# A nanobody against a hemerythrin domain-containing protein

The target is a hemerythrin domain-containing protein from Chitinophagaceae, or possibly one domain of it. The binder is a nanobody.

Target sequence: MKRDEAIAPLSREHHSTLILAQLLKLHAPVYNGLPASVADKITYAREQFNSTIQHHFQQEENMLELTKGINTEMDTLAGEIKNEHRQLTALFNSLDTAADPEKTMDTLANMLQDHIRKEERVLFPLLQQHCTEDQLQQVHKLLH

Starting nanobody: EVQLVESGGGLVQAGGSLRLSCVASGITLSGNIMAWYRQPPGNERDWVATIMGEGTIYADSVKGRFTVSRDNAKNTLYLQMNSLEPEDTATYYCWDFQKDIWGQGTLVTVSS

A model of the two together, with the target as the first chain:
């Protein structure tokens, strides 16, 4: 179904992040316009984290704080999302020093993909279903 | 020099199907990252689907209903749209990642 305009900016950012996830998978093919070597992939992933993904996580956590207390299911899911942000951030930060960088990149890729799918398939629909108009307006103001 | 030209839009009833084409000139689509976006009336442009290498990625709103593909011999990107809903009404654009260029768009109107 259609993504509510209040949260649509977060969904738009997921596209570039899913491209990154595909790039980092073990045995990923060479993609035109994306880095091919392990070293260049690490540089690219850190650039994407620093330029976009870190802020994206913060915006999502700000949104989750605005919508806290609607019901127990959503608050539990919000806790899971925040915890995954911490784990993903640690993985991004460890890429330079990983003993097995290809395995670390693959772990990050799968976790990132699963995280985004959880947001798109579970979190965002629940927010759209249960947020009041006032809450959605507050989220709109936060994200726009 | 580099152009993307969409076609195949039109008026279709809900539940119907439509196939969009995006013909590229001045670039080779093989191996490129290409995407479809759509802009509903009065709204911003939203991502629909991406093809990269042999893989495809879809926005959840269209997954299971839309299929992106390409024909490298014809240098053409396709979007097969099935089970169309009035919410799918939009101008559809193809986009090339490497050059960051857009086509002119093709209008799809889904009537109830």
């Amino acid at each position: 179904m259609k993504r509510d305009e209040a949260i649509a900016p977060l969904s738009r950012e997921h596209h570039s992040t899913l491209i990154l996830a595909q790039l980092l998978k073990l045995h990923a093919p060479v993609y035109n316009g994306l880095p091919a070597s392990v070293a260049d992939k690490i540089t690219y992933a850190r650039e994407q984290f620093n330029s976009t993904i870190q802020h994206h996580f913060q915006q999502e956590e700000n949104m989750l704080e605005l919508t806290k207390g609607i019901n127990t299911e959503m608050d539990t899911l919000a806790g899971e999302i925040k915890n995954e942000h911490r784990q993903l951030t640690a993985l991004f930060n460890s890429l330079d020093t990983a003993a097995d960088p290809e395995k670390t990149m693959d772990t990050l890729a799968n976790m990132l993909q699963d995280h985004i799918r959880k947001e798109e398939r579970v979190l965002f629909p629940l927010l759209q279903q249960h947020c009041t108009e006032d809450q959605l307006q507050q989220v709109h103001k936060l994200l726009h | 020099e580099v152009q993307l030209v969409e076609s195949g839009g039109g008026l279709v009833q809900a539940g119907g199907s439509l196939r969009l084409s995006c013909v590229a000139s001045g670039i080779t689509l093989s191996g490129n990252i290409m995407a479809w976006y759509r802009q509903p009336p009065g709204n911003e442009r939203d991502w629909v689907a991406t093809i990269m290498g042999e893989g495809t990625i879809y926005a959840d709103s269209v997954k299971g209903r839309f299929t992106v593909s390409r024909d490298n011999a014809k240098n053409t990107l396709y979007l097969q749209m099935n089970s169309l809903e009035p919410e799918d009404t939009a101008t559809y654009y193809c986009w090339d990642f490497q050059k960051d260029i857009w086509g002119q768009g093709t209008l799809v109107t889904v009537s109830s």

Numbering runs sequentially along each chain and follows no antibody scheme. The site includes a helical face carrying the target's Arg12, His15, Leu18, Ile19 and Gln22, a loop from Tyr31 to Leu34, and Arg121 on another helix. All structures and effects on binding described here are a model's predictions, not measurements. Each variant is compared with its parent, the best design up to that point.

## 1. Position 57

The edit is phenylalanine in place of Ile57, a CDR2 residue that rests on the target's Leu18 and Gln22. If it is introduced, the predicted verdict for binding is improvement. Phe57 meets the same two residues, and its broad ring probably covers them more fully. This variant becomes the parent.

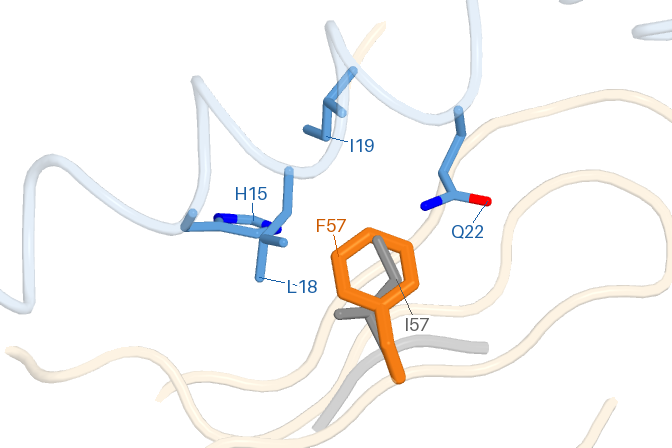
Phenylalanine in place of Ile57 near His15, Leu18, Ile19 and Gln22, with the old side chain gray, the new one orange and target residues blue. In every panel, a dashed line is a polar contact in that particular model; a bond that most other predictions lack is treated as absent in the text.

## 2. Positions 55 and 97

Threonine goes in place of Gly55, which has no steady contact from CDR2, and lysine in place of Phe97, which lies in CDR3 against the target's Gly33 and Leu34. The pair strengthens predicted binding. Thr55 grazes the target's Gln22, while Lys97 lies on Ile19, presumably through its hydrocarbon stem. A like-charge approach between binder Glu44 and target Glu5 also disappears. Neither edit can be credited alone, and both are carried forward.

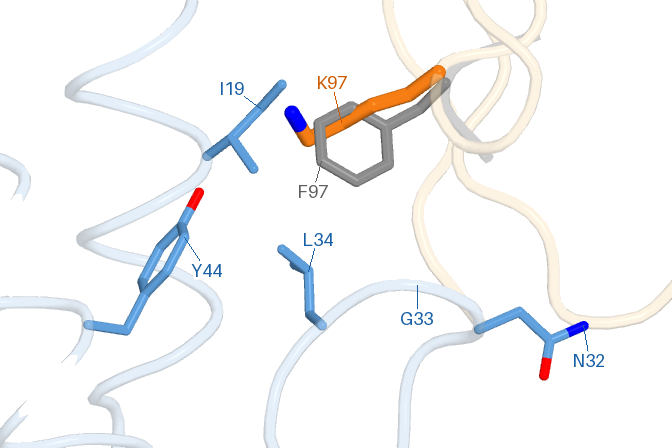
Lysine in place of Phe97, with the target's Ile19, Asn32, Gly33, Leu34 and Tyr44.

## 3. Positions 33 and 55

This variant has leucine in place of Ile33, a CDR1 residue touching the target's Ile19 and Leu34, and arginine in place of Thr55, which brushes Gln22. Binding with these edits is expected to worsen sharply. Leu33 retains only Ile19. Arg55 hydrogen-bonds to Gln22 but brings its positive charge near the target's Lys25. The binder's Gly31 loses its backbone bond to target Asn32, and Lys97 leaves Ile19. Repulsion, altered packing or both may be responsible.

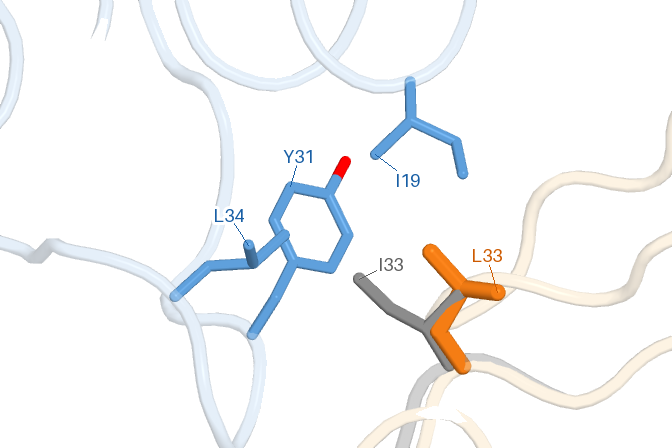
Leucine in place of Ile33, with the target's Ile19, Tyr31 and Leu34.

## 4. Position 57

The edit is tyrosine in place of Phe57, which in this parent covers the target's Leu18, Ile19 and Gln22. Once it is introduced, the nanobody is predicted to become a much weaker binder. Tyr57 hydrogen-bonds to Gln22 and Gln113 and still lies against Gln22, but it leaves Leu18 and Ile19. The binder's Trp47 also loses Leu18. Satisfying the hydroxyl seems to draw the ring off the nonpolar patch.

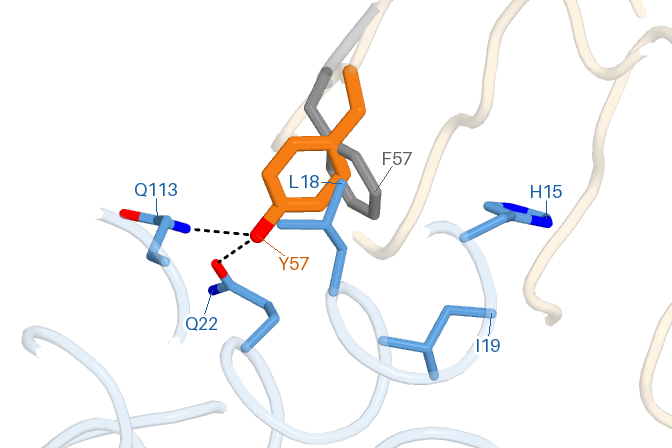
Tyrosine in place of Phe57, with the target's Leu18, Ile19, Gln22 and Gln113.

## 5. Position 57

Here lysine stands in place of Phe57, the ring over the target's Leu18, Ile19 and Gln22. The computed verdict is severe impairment. The model cannot place this variant with confidence, so its contacts are unknown. A slender, charged side chain is plausibly a poor cover for this largely nonpolar surface.

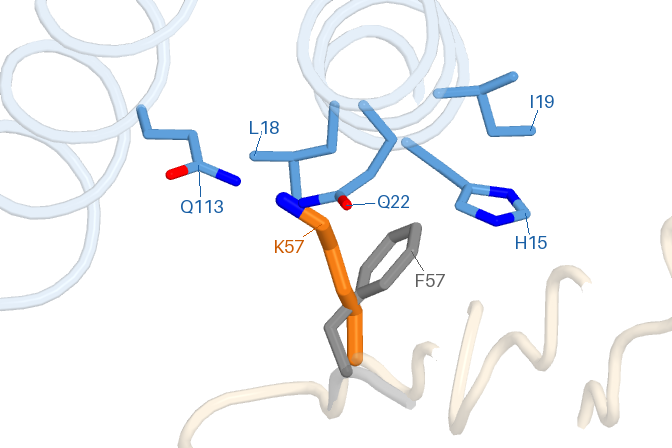
Lysine in place of Phe57, laid onto the parent's pose near the target's Leu18, Ile19 and Gln22.

## 6. Positions 53 and 55

In CDR2, valine goes in place of Gly53 and histidine in place of Thr55. The old residues make only glancing contact with the target's Tyr31 and Gln22, respectively. Together the edits greatly weaken modelled binding. Val53 now rests on Tyr31 and His55 on Gln22, so the contacts do not explain the loss. The loop may need glycine's backbone freedom, but the two edits are not separated.

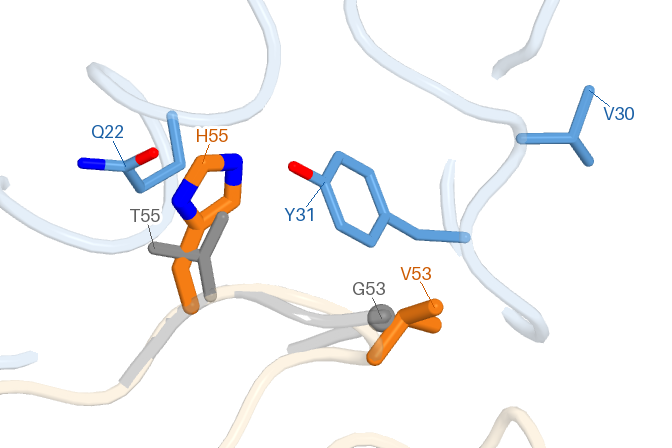
Valine in place of Gly53 and histidine in place of Thr55, with the target's Gln22, Val30 and Tyr31.

## 7. Position 52

The edit is leucine in place of Met52, which reaches from CDR2 to the target's Ile19, Gln22 and Tyr31. Predicted binding with leucine worsens greatly, and no reliable pose emerges. Both residues are nonpolar, so shape is the likely issue: an unbranched, flexible methionine can fit between helix and loop where a forked leucine may not.

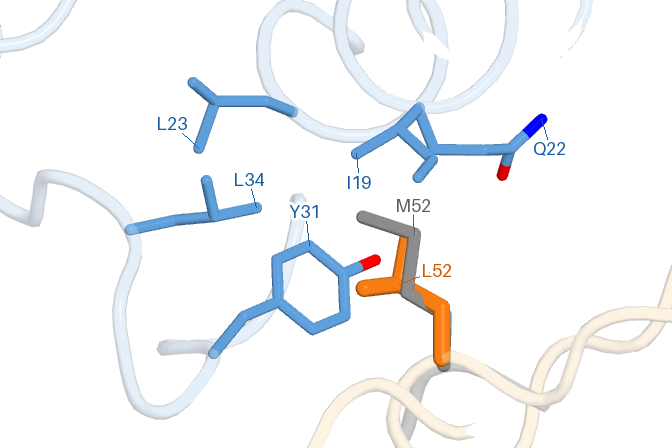
Leucine in place of Met52, with the target's Ile19, Gln22, Leu23, Tyr31 and Leu34.

## 8. Position 57

Isoleucine returns in place of Phe57, which contacts the target's Leu18, Ile19 and Gln22. With this edit, the nanobody is expected to become a weaker binder. Ile57 keeps Leu18 and Gln22 but misses Ile19. The result agrees with the first variant and suggests that the ring's area still matters with Thr55 and Lys97 present.

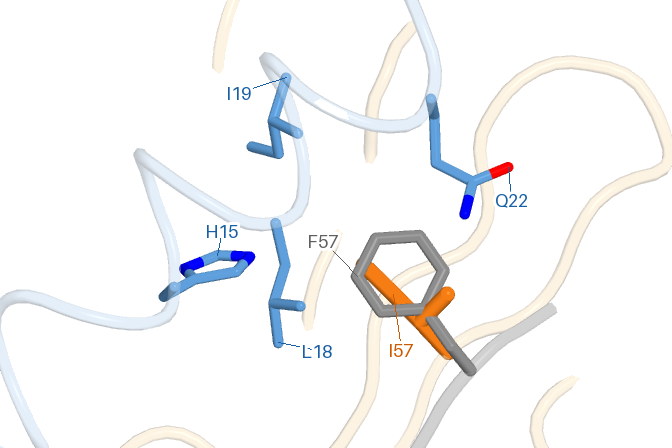
Isoleucine in place of Phe57, with the target's His15, Leu18, Ile19 and Gln22.

## 9. Positions 31 and 98

Aspartate goes in place of Gly31 in CDR1, and threonine in place of Gln98 in CDR3. Both old residues meet the target's Asn32, the glycine through a hydrogen bond between backbones and the glutamine by packing. If the pair is introduced, the predicted verdict is essentially no change. Asp31 only skims Asn32, while Thr98 lies against it and bonds to its backbone. One hydrogen bond may compensate for the other. The parent stays.

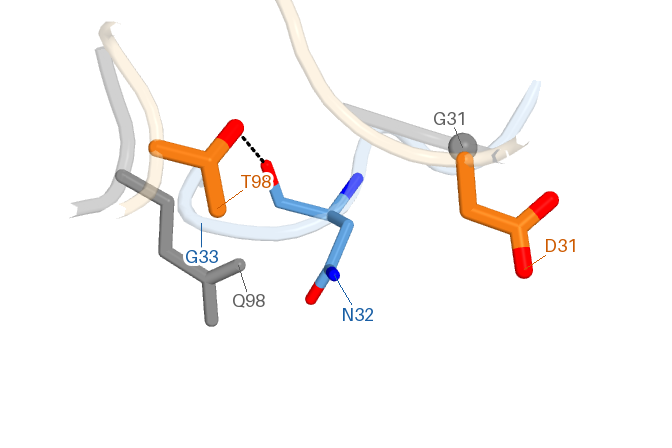
Aspartate in place of Gly31 and threonine in place of Gln98, with the target's Asn32 and Gly33.

## 10. Positions 31 and 32

The edits are lysine in place of Gly31 and serine in place of the binder's Asn32. Both old CDR1 residues hydrogen-bond to the target's Asn32. The combination weakens predicted binding severely and leaves the pose uncertain. Disturbing two adjacent hydrogen bonds could release CDR1 from the target's loop, though the share of each edit is unknown.

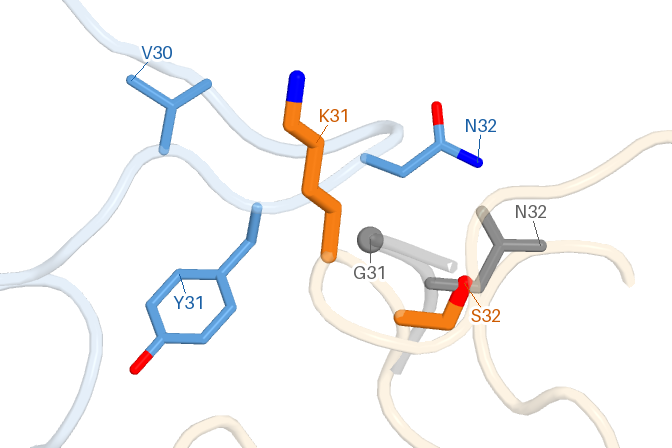
Lysine in place of Gly31 and serine in place of binder Asn32, with the target's Val30, Tyr31 and Asn32.

## 11. Positions 57 and 98

This variant has leucine in place of Phe57, which spans the target's Leu18, Ile19 and Gln22, and lysine in place of Gln98, which rests on target Asn32. Computed binding with the two edits worsens. Leu57 holds only Gln22, and Lys98 just brushes Asn32 and Gly33. Packing thins at both positions, and either loss could contribute.

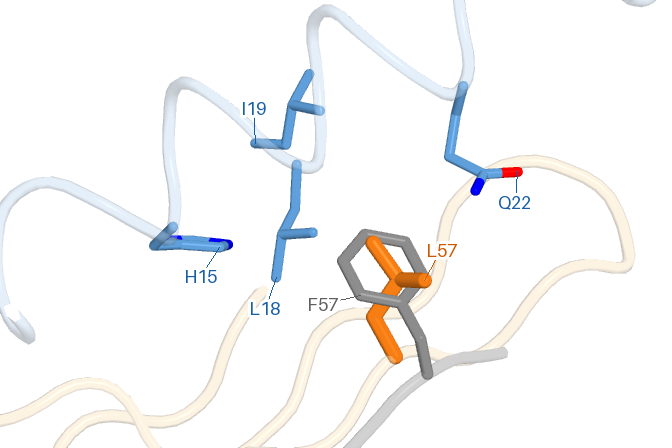
Leucine in place of Phe57, with the target's His15, Leu18, Ile19 and Gln22.

## 12. Position 33

The edit is tyrosine in place of Ile33, which sits against the target's Ile19 and Leu34. Once it is introduced, the nanobody becomes a far weaker binder in the model, with no trustworthy pose. The space between helix and loop is probably too tight for an aromatic ring.

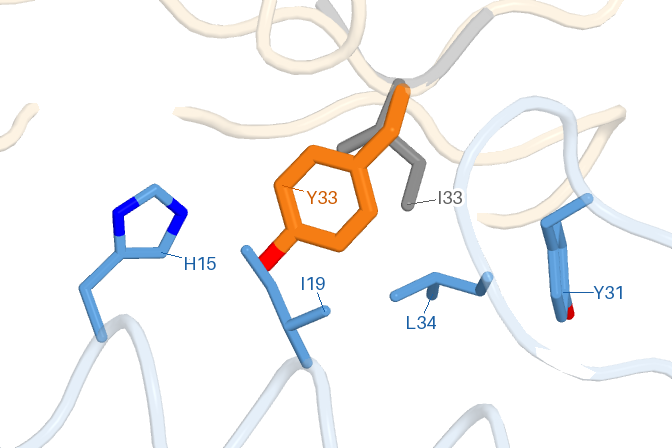
Tyrosine in place of Ile33, laid onto the parent's pose near the target's His15, Ile19, Tyr31 and Leu34.

## 13. Position 33

Now valine stands in place of Ile33, again changing the residue that meets the target's Ile19 and Leu34. The predicted verdict for binding is improvement. Val33 keeps Ile19 and gives up Leu34, while the binder's Trp95 in CDR3 gains contact with His15 and Ile19. Removing one carbon while keeping the branch next to the backbone may let the binder settle closer to the helix. This variant becomes the parent.

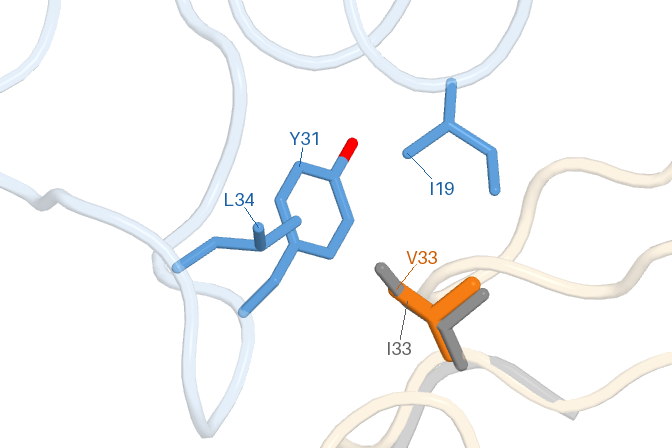
Valine in place of Ile33, with the target's Ile19, Tyr31 and Leu34.

## 14. Positions 31 and 35

In CDR1, threonine goes in place of Gly31, whose backbone bonds to the target's Asn32, and leucine in place of Ala35, which lightly touches His15. These edits are predicted to weaken binding greatly. No dependable pose is found. Leucine may crowd His15, or threonine may distort the loop, and this variant cannot distinguish the two.

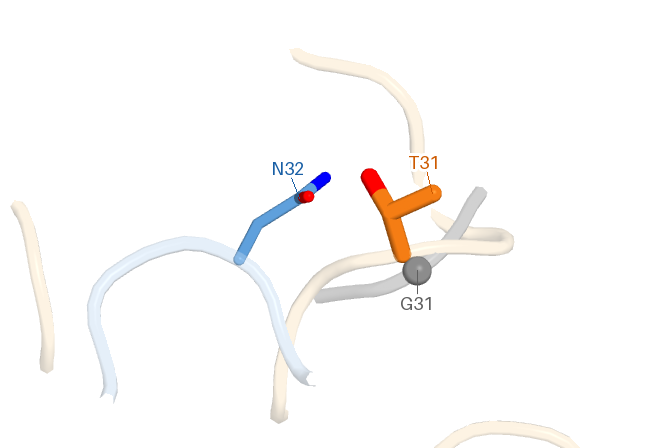
Threonine in place of Gly31, laid onto the parent's pose beside the target's Asn32.

## 15. Positions 31 and 57

The edits are glutamine in place of Gly31, the backbone partner of target Asn32, and tyrosine in place of Phe57, which now lies on Leu18 and Ile19. Binding with this pair is expected to worsen. Gln31 preserves the backbone bond, and Tyr57 again trades the nonpolar patch for Gln22 and Gln113. The binder's Ser30 loses its bond to target Asn32, Trp47 loses Leu18 and Trp95 loses His15, although Glu44 gains a salt bridge to Arg12. The resemblance to variant 4 points to tyrosine, without clearing glutamine.

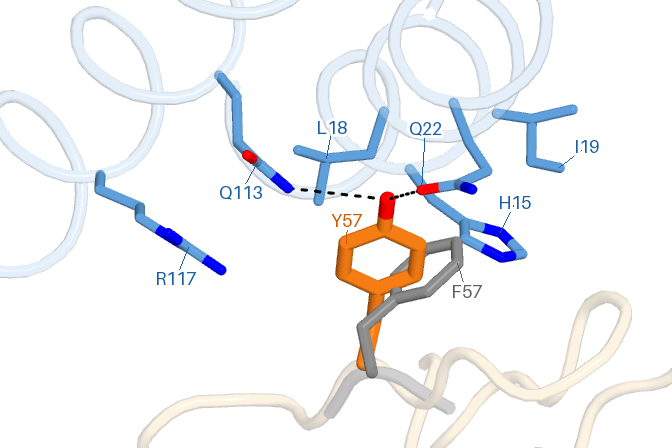
Tyrosine in place of Phe57, with the target's Leu18, Ile19, Gln22, Gln113 and Arg117.

## 16. Position 32

The edit is tyrosine in place of the binder's Asn32, which hydrogen-bonds to the target's Asn32. With tyrosine introduced, the nanobody is predicted to become a much weaker binder. Tyr32 finds no stable partner, and the binder's Gln98 also parts from target Asn32. The ring apparently cannot reproduce the short amide's bond.

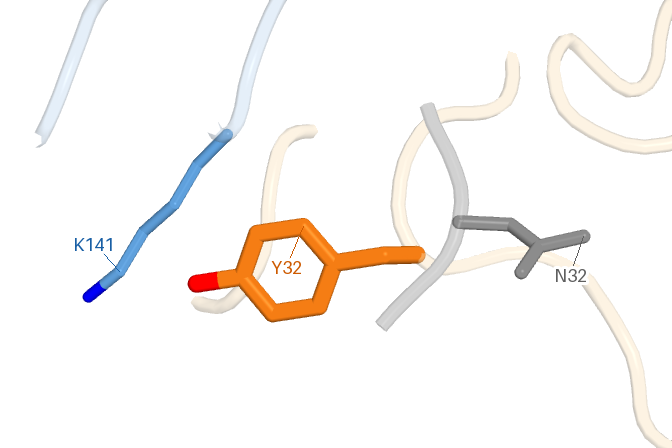
Tyrosine in place of binder Asn32, with the old binder laid onto the new pose and the target's Lys141 drawn.

## 17. Position 32

Glycine stands in place of the binder's Asn32, removing the side chain of a residue that bonds to target Asn32. If it is introduced, the computed verdict is impairment. Gly32 makes no lasting contact, and the nanobody adopts a different pose. Since both a larger and a smaller residue fare worse, the asparagine's hydrogen bond probably helps to position the binder.

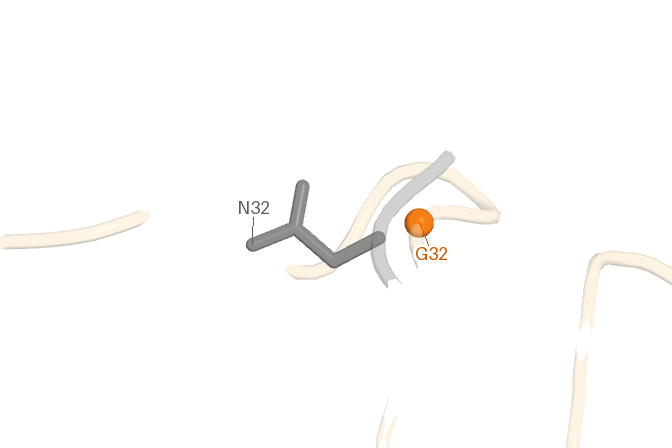
Glycine in place of binder Asn32, with the old binder laid onto the new pose and no target residue close enough to draw.

## What the target asks of a binder

The best design is variant 13, which carries Val33, Thr55, Phe57 and Lys97. Its predicted binding is far better than that of the starting nanobody, and its interface is modelled with confidence.

Final nanobody: EVQLVESGGGLVQAGGSLRLSCVASGITLSGNVMAWYRQPPGNERDWVATIMGETTFYADSVKGRFTVSRDNAKNTLYLQMNSLEPEDTATYYCWDKQKDIWGQGTLVTVSS

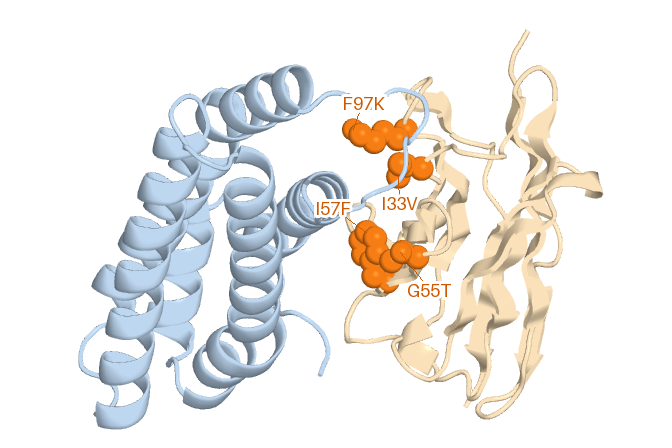
The final complex, with the target pale blue, the binder pale orange and side chains that differ from the start as orange spheres.

The predictions favor close nonpolar packing around the target's Leu18 and Ile19. The binder does best with a plain aromatic ring at 57, flexible methionine at 52 and small, branched valine at 33, joined on Ile19 by Trp95 and Lys97. Lys97 and Thr55 are supported only as a pair.

At the target's loop, the predictions favor hydrogen bonds to Asn32 from binder residues 30 to 32, with asparagine kept at 32 and Gln98 packed alongside. The framework supplies further contacts, none tested by an edit: Tyr37, Trp47 and Thr50 hydrogen-bond to the target's His15, while Asp46 and Asp60 form salt bridges with Arg12 and Arg121.

The predictions discourage tyrosine, lysine or smaller aliphatic residues at 57, leucine at 52, an aromatic ring at 33, and tyrosine or glycine at 32. Added bulk at 35, 53 or 55 is suspect, though seen only in paired edits. New hydrogen bonds on this surface are not expected to repay the loss of nonpolar packing.